# A nanobody interface with a bacterial DUF4406 protein

The target was a bacterial protein containing a DUF4406 domain. Its binding site combined two helical stretches with neighbouring loops, offering both hydrophobic and charged side chains.

Target sequence: MILVAGPYRSGTGDDPAKLRANVDSMNDVAVRLFRQGHLPVTGEALALPLIERAGSGTVGDAVFDEIFHPISSRLLSRCDAVLRVGGPSAGADEMVRQARAEGKLVFTALDDVPGPA

Starting nanobody sequence: EVQLVESGGGLVQPGRSLTLSCAASGFISWDNLFGWYRQAPGKQRELVAAIMFVFKKYADSVKGRFTISRDNAKNSIYLQMNSLRPEDTALYYCARLVGSDYYSDDNYWGQGTQVTVSS

Predicted starting complex, target first:
Amino acid sequence: MILVAGPYRSGTGDDPAKLRANVDSMNDVAVRLFRQGHLPVTGEALALPLIERAGSGTVGDAVFDEIFHPISSRLLSRCDAVLRVGGPSAGADEMVRQARAEGKLVFTALDDVPGPA
Amino acid sequence: EVQLVESGGGLVQPGRSLTLSCAASGFISWDNLFGWYRQAPGKQRELVAAIMFVFKKYADSVKGRFTISRDNAKNSIYLQMNSLRPEDTALYYCARLVGSDYYSDDNYWGQGTQVTVSS
């Protein structure tokens, strides 16, 4: 299982179209990983539906902050690797730091990801 | 196929309020991006407001007066328009964006609902 980590809110000013572009970019990478035989995941795909159901009213409220980053950290602990993509992101860089601390593989280019055994 | 049906338009006096509704076919998920647009006669269609999940954007001309919201249980997107002005007169469209371009020809559009603000 490979976590695709990249910018979500960073550099967007919370503009819905820029956020959509970031999600689409990560999902495009995830589709390529899937077609190579991997199980790709993103933290946003798991976190955002839960935050919506938990009743977050705005970005950064208590419900949003309860779920958004901690769930990505829990997800990563169950992954074998991180693929770090895209531009600057403190959140994505924290995922890389955690992955290295937990002995996970870290890739920075899709072409560096070996095929599944 | 995505279908969008706008309602709630009408003739109102300046300073009054209207709520526009957009009923979407199928289900609405957190990653669906919707927008309200308007087109005045002889002008290009312009984005008024957009929403994806809790993230919202407004045109400067309507900021503080208009509020976009969504209700996933009703498959509906709303535009609350307060303090209406004659320059808000336009045909208002709901759209679902296919990608991340607000003005893509590939976006799904409703048929529109007319808002007329006049004395």
């Amino acid at each position: 299982m490979i976590l695709v980590a990249g910018p979500y809110r960073s550099g967007t000013g919370d503009d819905p179209a820029k956020l959509r572009a970031n999600v689409d970019s990560m999902n495009d990478v995830a589709v390529r990983l899937f077609r190579q035989g991997h199980l790709p995941v993103t933290g946003e795909a798991l976190a955002l539906p839960l935050i919506e159901r938990a009743g977050s009213g705005t970005v950064g409220d208590a419900v949003f902050d309860e779920i958004f980053h901690p769930i990505s950290s829990r997800l990563l602990s169950r992954c074998d690797a991180v693929l770090r993509v895209g531009g600057p992101s403190a959140g994505a860089d924290e995922m890389v730091r955690q992955a290295r601390a937990e002995g996970k593989l870290v890739f920075t280019a899709l072409d560096d990801v070996p095929g599944p055994a | 196929e995505v279908q969008l049906v706008e309602s709630g338009g009408g003739l109102v006096q300046p300073g009054r309020s209207l709520t526009l509704s957009c009923a979407a076919s199928g289900f609405i998920s957190w990653d669906n991006l919707f927008g309200w647009y308007r087109q005045a006669p002889g002008k290009q269609r312009e984005l008024v407001a957009a929403i994806m999940f809790v993230f919202k954007k407004y045109a400067d001309s309507v900021k503080g007066r208009f509020t976009i919201s969504r209700d996933n249980a009703k498959n509906s997107i709303y535009l609350q328009m307060n303090s209406l002005r004659p320059e808000d007169t336009a045909l208002y469209y709901c759209a679902r964006l296919v990608g991340s371009d607000y003005y893509s020809d590939d976006n799904y559009w409703g048929q529109g609902t007319q808002v007329t603000v006049s004395s």

All structures and binding effects described here were inferred by computation, and none was observed experimentally. Residues are numbered sequentially along each chain, without an antibody numbering scheme.

In the starting model, the binder's three variable loops, CDR1, CDR2 and CDR3, all met the target helix bearing Pro16 and Arg20. CDR1 and CDR2 also reached the target helix bearing Leu48 and Glu52, and CDR2 extended to the loop around target Val59. Each mutant was compared with its parent, the best design up to that point.

## Position 55 in CDR2

Mutating binder Phe55 to Ala gave a better predicted binder. The phenyl ring had lain against target Tyr8, Arg9, Asp14, Leu19 and Val59, whereas alanine touched only Pro16. Elsewhere, binder Phe53 gained contact with target Val59, and binder Ser100 left target Ala21. Extensive contact need not mean a comfortable fit, and the ring may have crowded this partly polar surface. The mutant became the parent.

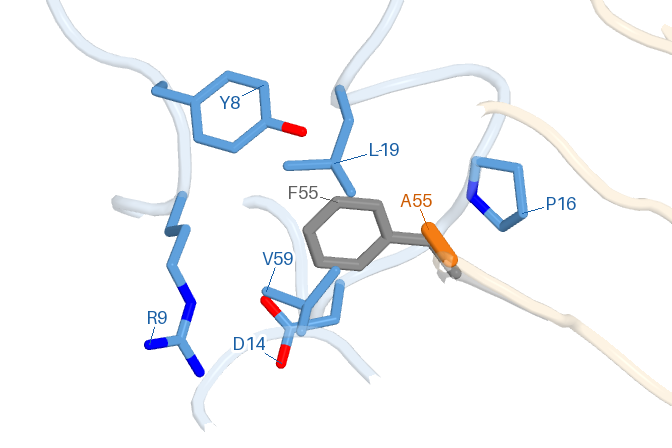
Phe55 to Ala near target Tyr8, Arg9, Asp14, Pro16, Leu19 and Val59, with the old side chain gray, the new one orange and target residues blue. Dashes in these pictures mark polar contacts in a single prediction; the description keeps to bonds found in a majority of the models.

When binder Ala55 was changed to Gly, predicted affinity decreased sharply. Alanine's methyl group had rested on target Pro16, and without it the nanobody could not be placed reliably. Glycine removes a hydrophobic contact and loosens the backbone, either of which might have mattered. Ala55 stayed.

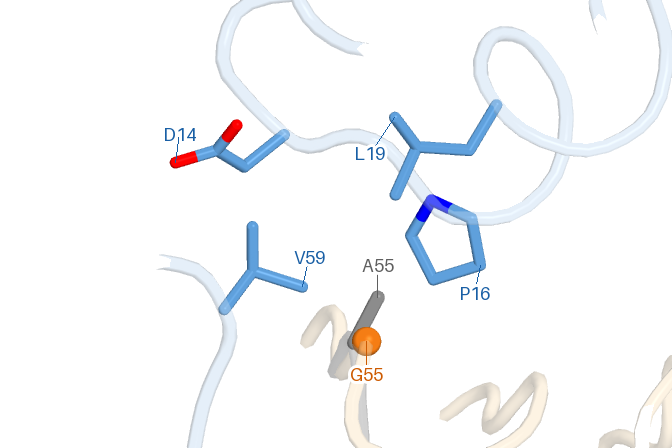
Ala55 to Gly, with target Asp14, Pro16, Leu19 and Val59.

## CDR3 along the Arg20 helix

Binder Ser100 to Gly was predicted to diminish binding. Serine had sat against target Ala17, which glycine only grazed. A backbone hydrogen bond to target Arg20 was lost from binder Leu97 and gained by binder Asp31, while binder Phe53 left target Val59. A more flexible CDR3 could account for this rearrangement. The parent kept its serine.

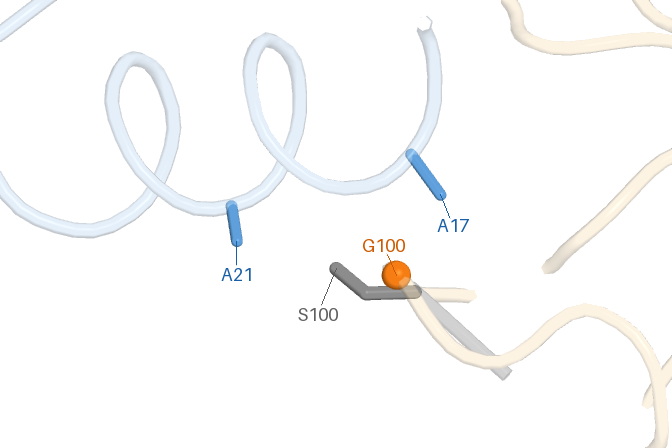
Ser100 to Gly beside target Ala17 and Ala21.

Changing binder Val98 to Asn left predicted affinity about the same. Valine had made a backbone hydrogen bond with target Arg20, but asparagine merely brushed that residue, and binder Val54 lost contact with target Gly57. The contacts did not explain why these losses cost so little. The mutation was not carried forward.

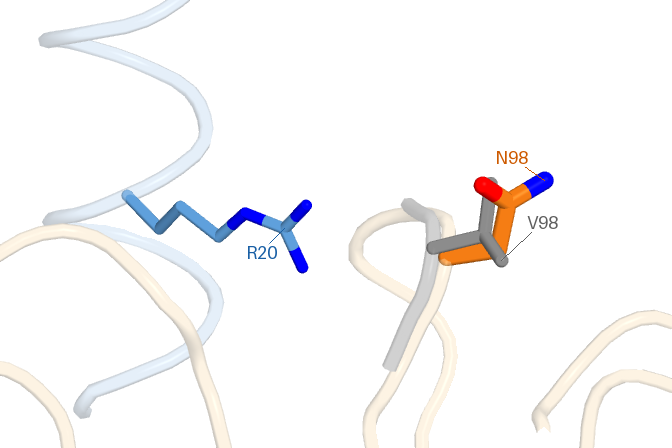
Val98 to Asn next to target Arg20.

## CDR1 and CDR2 across the helices and adjoining loop

Binder Trp30 to Leu, in CDR1, was about level with the parent by the score. Tryptophan had covered target Val23, Leu48 and Pro49, while leucine reached only Pro49. Binder Phe53 exchanged target Ile51, Glu52 and Val59 for Pro49, binder Val54 met target Glu52, and binder Lys56 hydrogen-bonded to the backbone of target Gly57. These adjustments may have offset the missing ring. Trp30 remained in the parent.

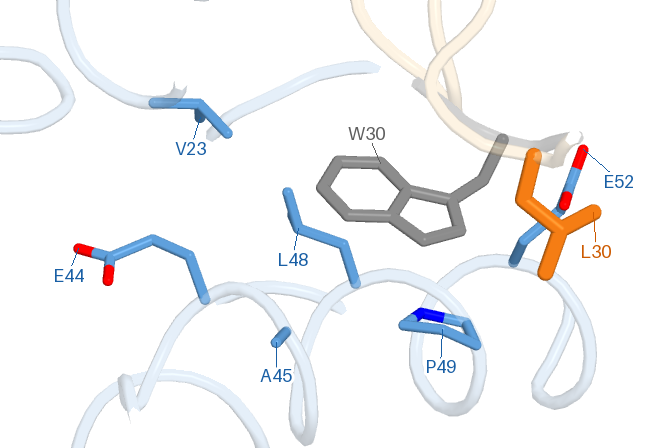
Trp30 to Leu, with target Val23, Leu48, Pro49 and Glu52 among the residues drawn.

In CDR2, binder Val54 to Glu produced a poorer predicted binder. Both side chains lay along the target loop from Ser56 to Val59, although binder Tyr102 stopped packing against target Asp15. With the local contacts unchanged, the cause was uncertain. A longer, charged side chain may have been costly to shield from water, especially near target Glu52. Valine was retained.

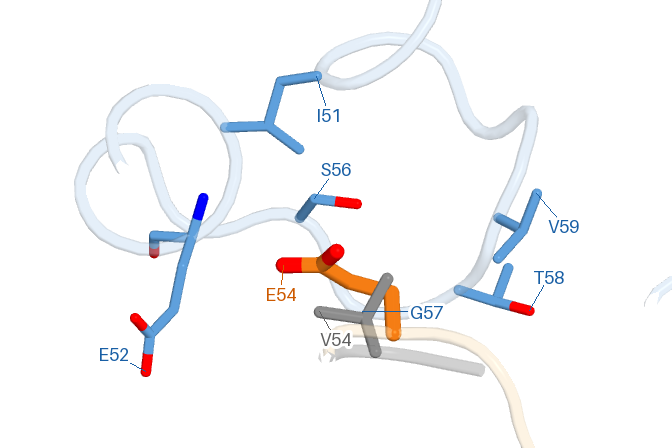
Val54 to Glu beside target Ile51, Glu52 and Ser56 through Val59.

Binder Met52 to Trp, also in CDR2, was predicted to boost binding. Methionine had touched target Leu19 and Arg20. Tryptophan kept both and added Tyr8, Pro16, Val23 and Leu48, so its broad, rigid ring probably filled a largely hydrophobic space between the helices.

Its neighbours adjusted too. Binder Phe53 moved to target Pro49, leaving target Ile51 and Glu52 to binder Val54, and binder Trp30 lost contact with target Leu48. This mutant, carrying Trp52 and Ala55, became the parent.

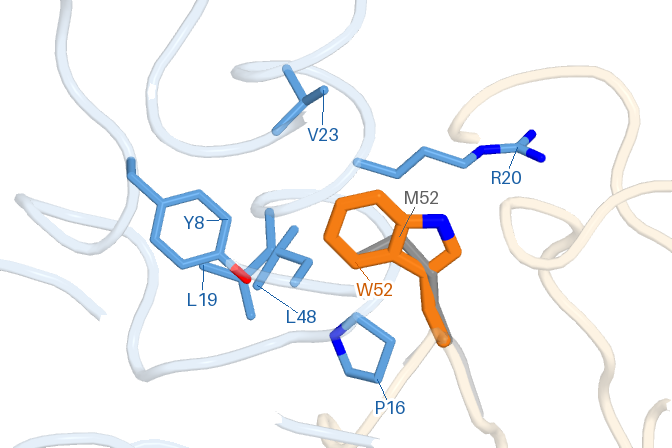
Met52 to Trp among target Tyr8, Pro16, Leu19, Arg20, Val23 and Leu48.

## The CDR2 residues around position 52

With binder Val54 mutated to Leu, predicted affinity decreased greatly. Valine had contacted target Ile51, Glu52, Ser56, Thr58 and Val59, but leucine held only Ser56 and Thr58. The hydrogen bond from binder Lys56 to the backbone of target Gly57 also disappeared. Although leucine is only one carbon larger, it may have pushed the two loops apart. The parent was unchanged.

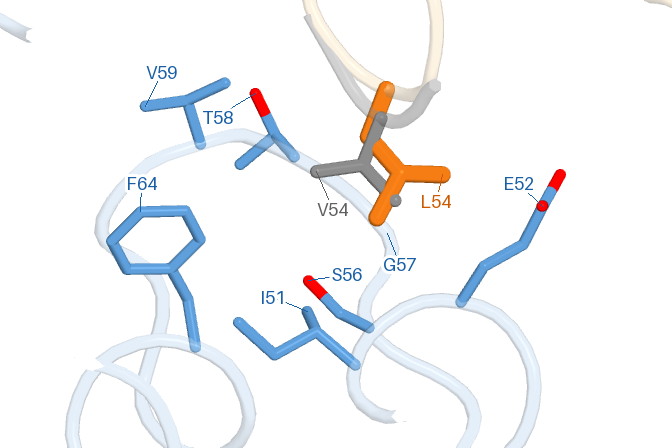
Val54 to Leu, with target Ile51, Glu52, Ser56 through Val59, and Phe64.

The binder mutant Phe53 to Met was inferior by the score. Phenylalanine had pressed against target Leu48 and Pro49, whereas methionine made only glancing contact with Leu48 and Glu52. Hydrophobicity alone seemed insufficient, perhaps because a flexible chain could not reproduce the ring's flat surface. Phe53 was kept.

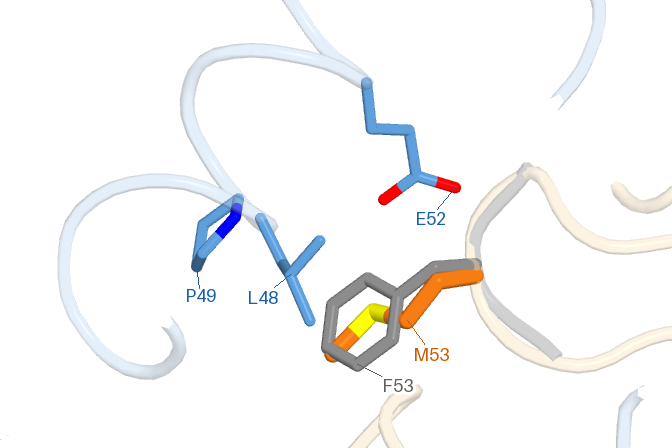
Phe53 to Met facing target Leu48, Pro49 and Glu52.

Binder Ala50 to Arg made a far poorer predicted binder. Alanine had only just reached target Pro16, and the mutant yielded no trustworthy model of the complex. There may have been no room for a long, charged side chain, though no reliable contacts were available to check that idea. The mutation was dropped.

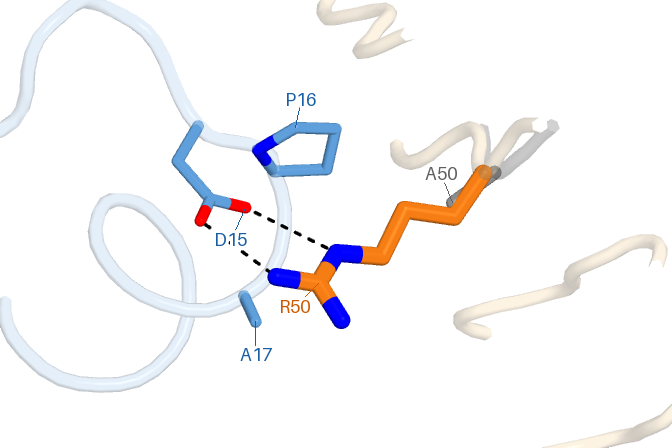
Ala50 to Arg near target Asp15, Pro16 and Ala17.

Mutating binder Phe53 to Gly decreased predicted affinity. The ring's packing against target Leu48 and Pro49 vanished, and glycine made no lasting contact. Binder Trp30 regained target Leu48, apparently without making up the loss. Together with the methionine result, this suggested that the ring itself was useful, and it stayed.

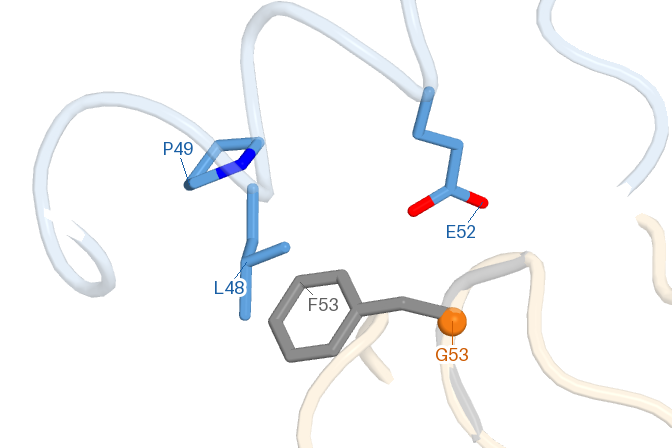
Phe53 to Gly, with target Leu48, Pro49 and Glu52.

Binder Val54 to Ser was predicted to leave binding essentially unchanged. Serine kept valine's contacts with target Ser56 and Thr58 and gave up the other packing, but added a hydrogen bond to Ser56 and a backbone hydrogen bond with Glu52. Binder Trp30 left target Pro49, and the framework's Arg70 lost its salt bridge to target Glu52.

The new hydrogen bonds plausibly balanced these losses. Set beside glutamate and leucine, serine suggested that compact size mattered more here than hydrophobicity. The parent retained Val54.

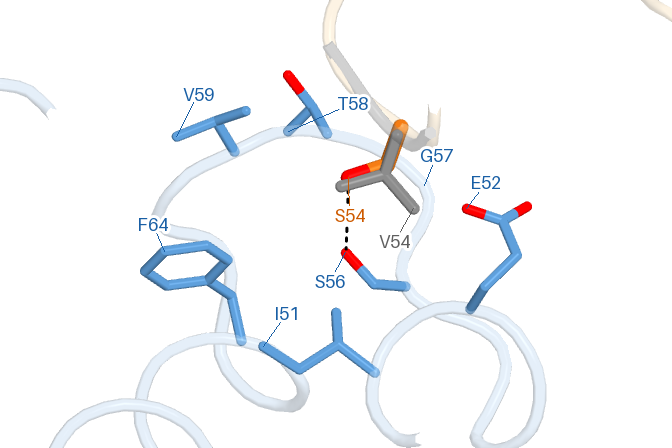
Val54 to Ser alongside target Ile51, Glu52, Ser56 through Val59, and Phe64.

Changing binder Ala50 to Val was predicted to diminish binding. Valine packed against target Pro16, which alanine had only skimmed, so the contacts alone did not explain the result. Its branched side chain may have crowded neighbouring binder residues. Ala50 stayed.

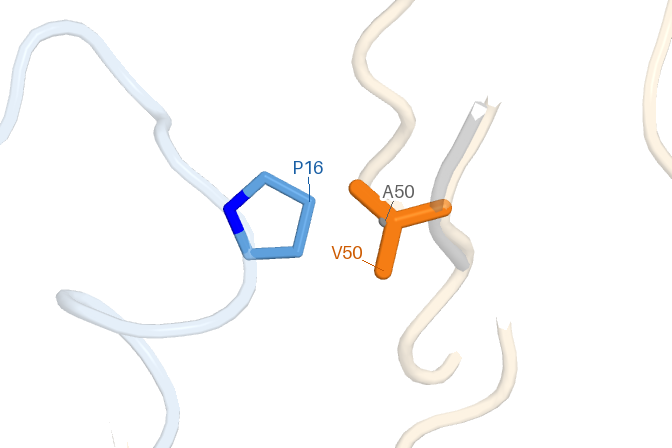
Ala50 to Val opposite target Pro16.

Binder Ala55 to Leu was markedly inferior by the score. Leucine kept alanine's contact with target Pro16 and added Asp14, Leu19 and Val59, while binder Ser100 gained target Ala17. However, binder Phe53 lost target Pro49, binder Val54 lost target Ile51, and binder Lys56 lost its hydrogen bond to target Gly57. As with phenylalanine, bulk here seemed to hinder the seating of the rest of CDR2. Alanine was retained.

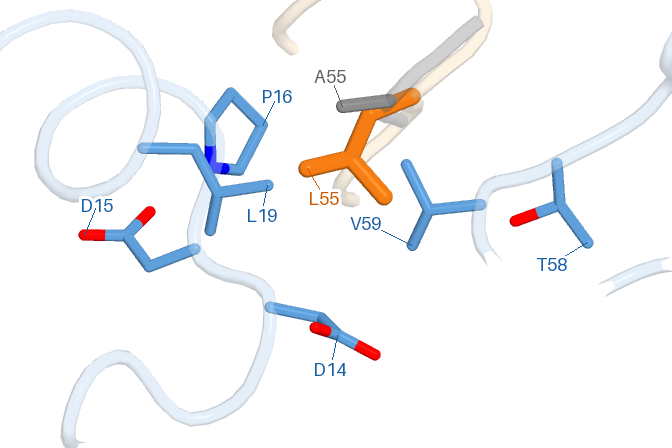
Ala55 to Leu amid target Asp14, Asp15, Pro16, Leu19, Thr58 and Val59.

## CDR1 beside target Glu52

On mutation of binder Trp30 to Ser, predicted affinity increased. In this parent, tryptophan had packed only against target Pro49, and serine replaced that contact with a hydrogen bond to target Glu52. A hydroxyl is a natural partner for a carboxylate and probably offered more than an underused ring. Leucine, which was neutral in an earlier parent, could not have made that side-chain bond. The Ser30 mutant became the parent.

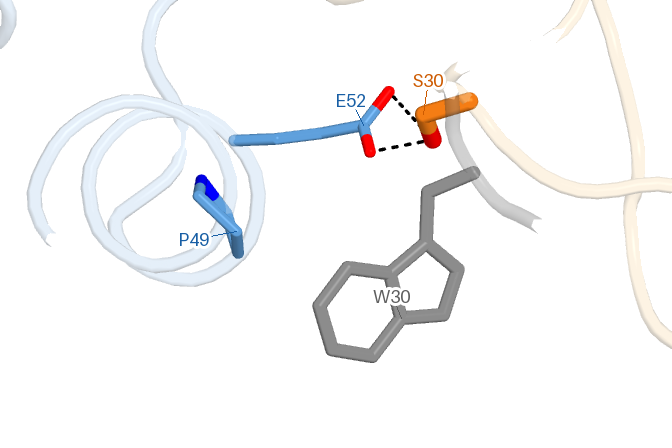
Trp30 to Ser beside target Pro49 and Glu52.

## CDR2 facing target Pro16

Binder Ala55 to Gly, repeated in this parent, again gave a much poorer predicted binder. The methyl group that had touched target Pro16 was gone, and no dependable binding arrangement emerged. Even with Ser30 and Trp52 present, the loop appeared to need alanine's small contact or its backbone restraint. The mutation was discarded.

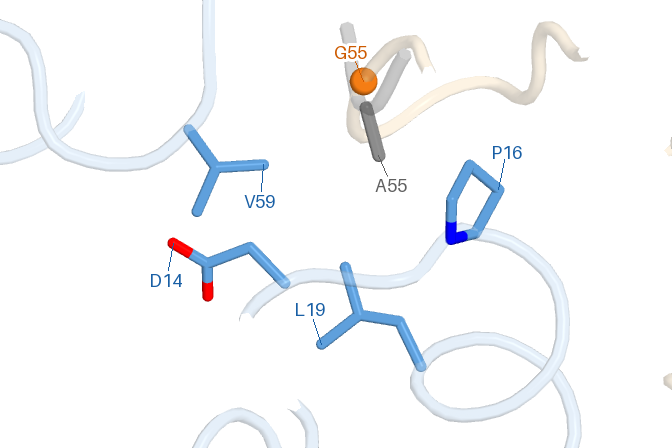
Ala55 to Gly, laid onto the parent's pose, with target Asp14, Pro16, Leu19 and Val59.

Binder Ala50 to Met decreased predicted affinity. Methionine made fuller contact with target Pro16 than alanine had, but binder Tyr102 lost both its packing against target Asp15 and its hydrogen bond to the backbone of Ala17. Added bulk may have disturbed CDR3, and limited room would also fit the arginine and valine results. Ala50 was kept.

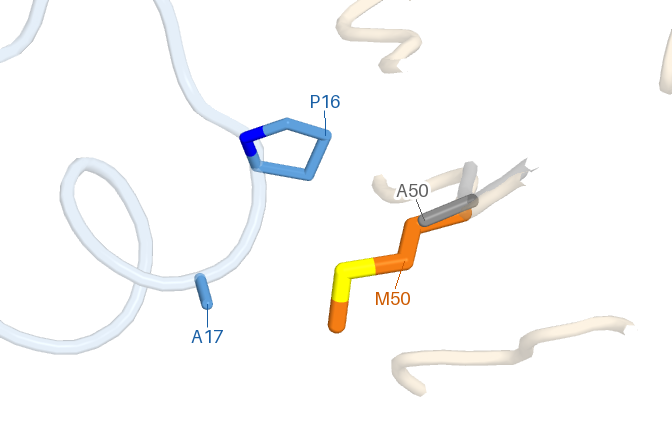
Ala50 to Met near target Pro16 and Ala17.

## The whole interface

The best design overall combined Phe55 to Ala, Met52 to Trp and Trp30 to Ser. It was a far better predicted binder than the starting nanobody, and its interface was modelled with confidence.

Final nanobody sequence: EVQLVESGGGLVQPGRSLTLSCAASGFISSDNLFGWYRQAPGKQRELVAAIWFVAKKYADSVKGRFTISRDNAKNSIYLQMNSLRPEDTALYYCARLVGSDYYSDDNYWGQGTQVTVSS

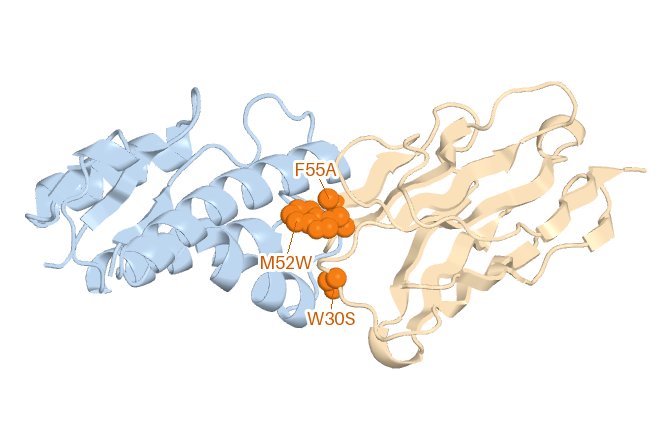
The final complex, with the target pale blue, the binder pale orange and the side chains that differ from the start as orange spheres.

The predictions favored an aromatic core in CDR2, with binder Trp52 spanning the two target helices and Phe53 resting on target Leu48 and Pro49. Around that core they favored compact binder residues: alanine at 50 and 55, both facing target Pro16, and valine or serine at 54. At position 30, the preferred side chain was a small hydrogen-bond donor for target Glu52.

Mostly polar contacts completed the modelled interface. Binder Lys57 and Arg70 formed salt bridges with target Asp15 and Glu52, respectively, and binder Lys56 bonded to the backbone of target Gly57. In CDR3, Leu97 and Val98 made backbone hydrogen bonds with target Arg20, and Tyr102 engaged target Asp15 and Ala17. Binder Leu33 covered target Pro16, Ala17 and Arg20. Of these binder residues only Val98 was varied, so the others' individual importance remained untested.

The predictions disfavored larger side chains at binder positions 50, 54 and 55, glycine at 55 or 100, and removal of the ring at 53. They favored a nanobody that placed its bulk at 52 and 53 and kept the flanking side chains small.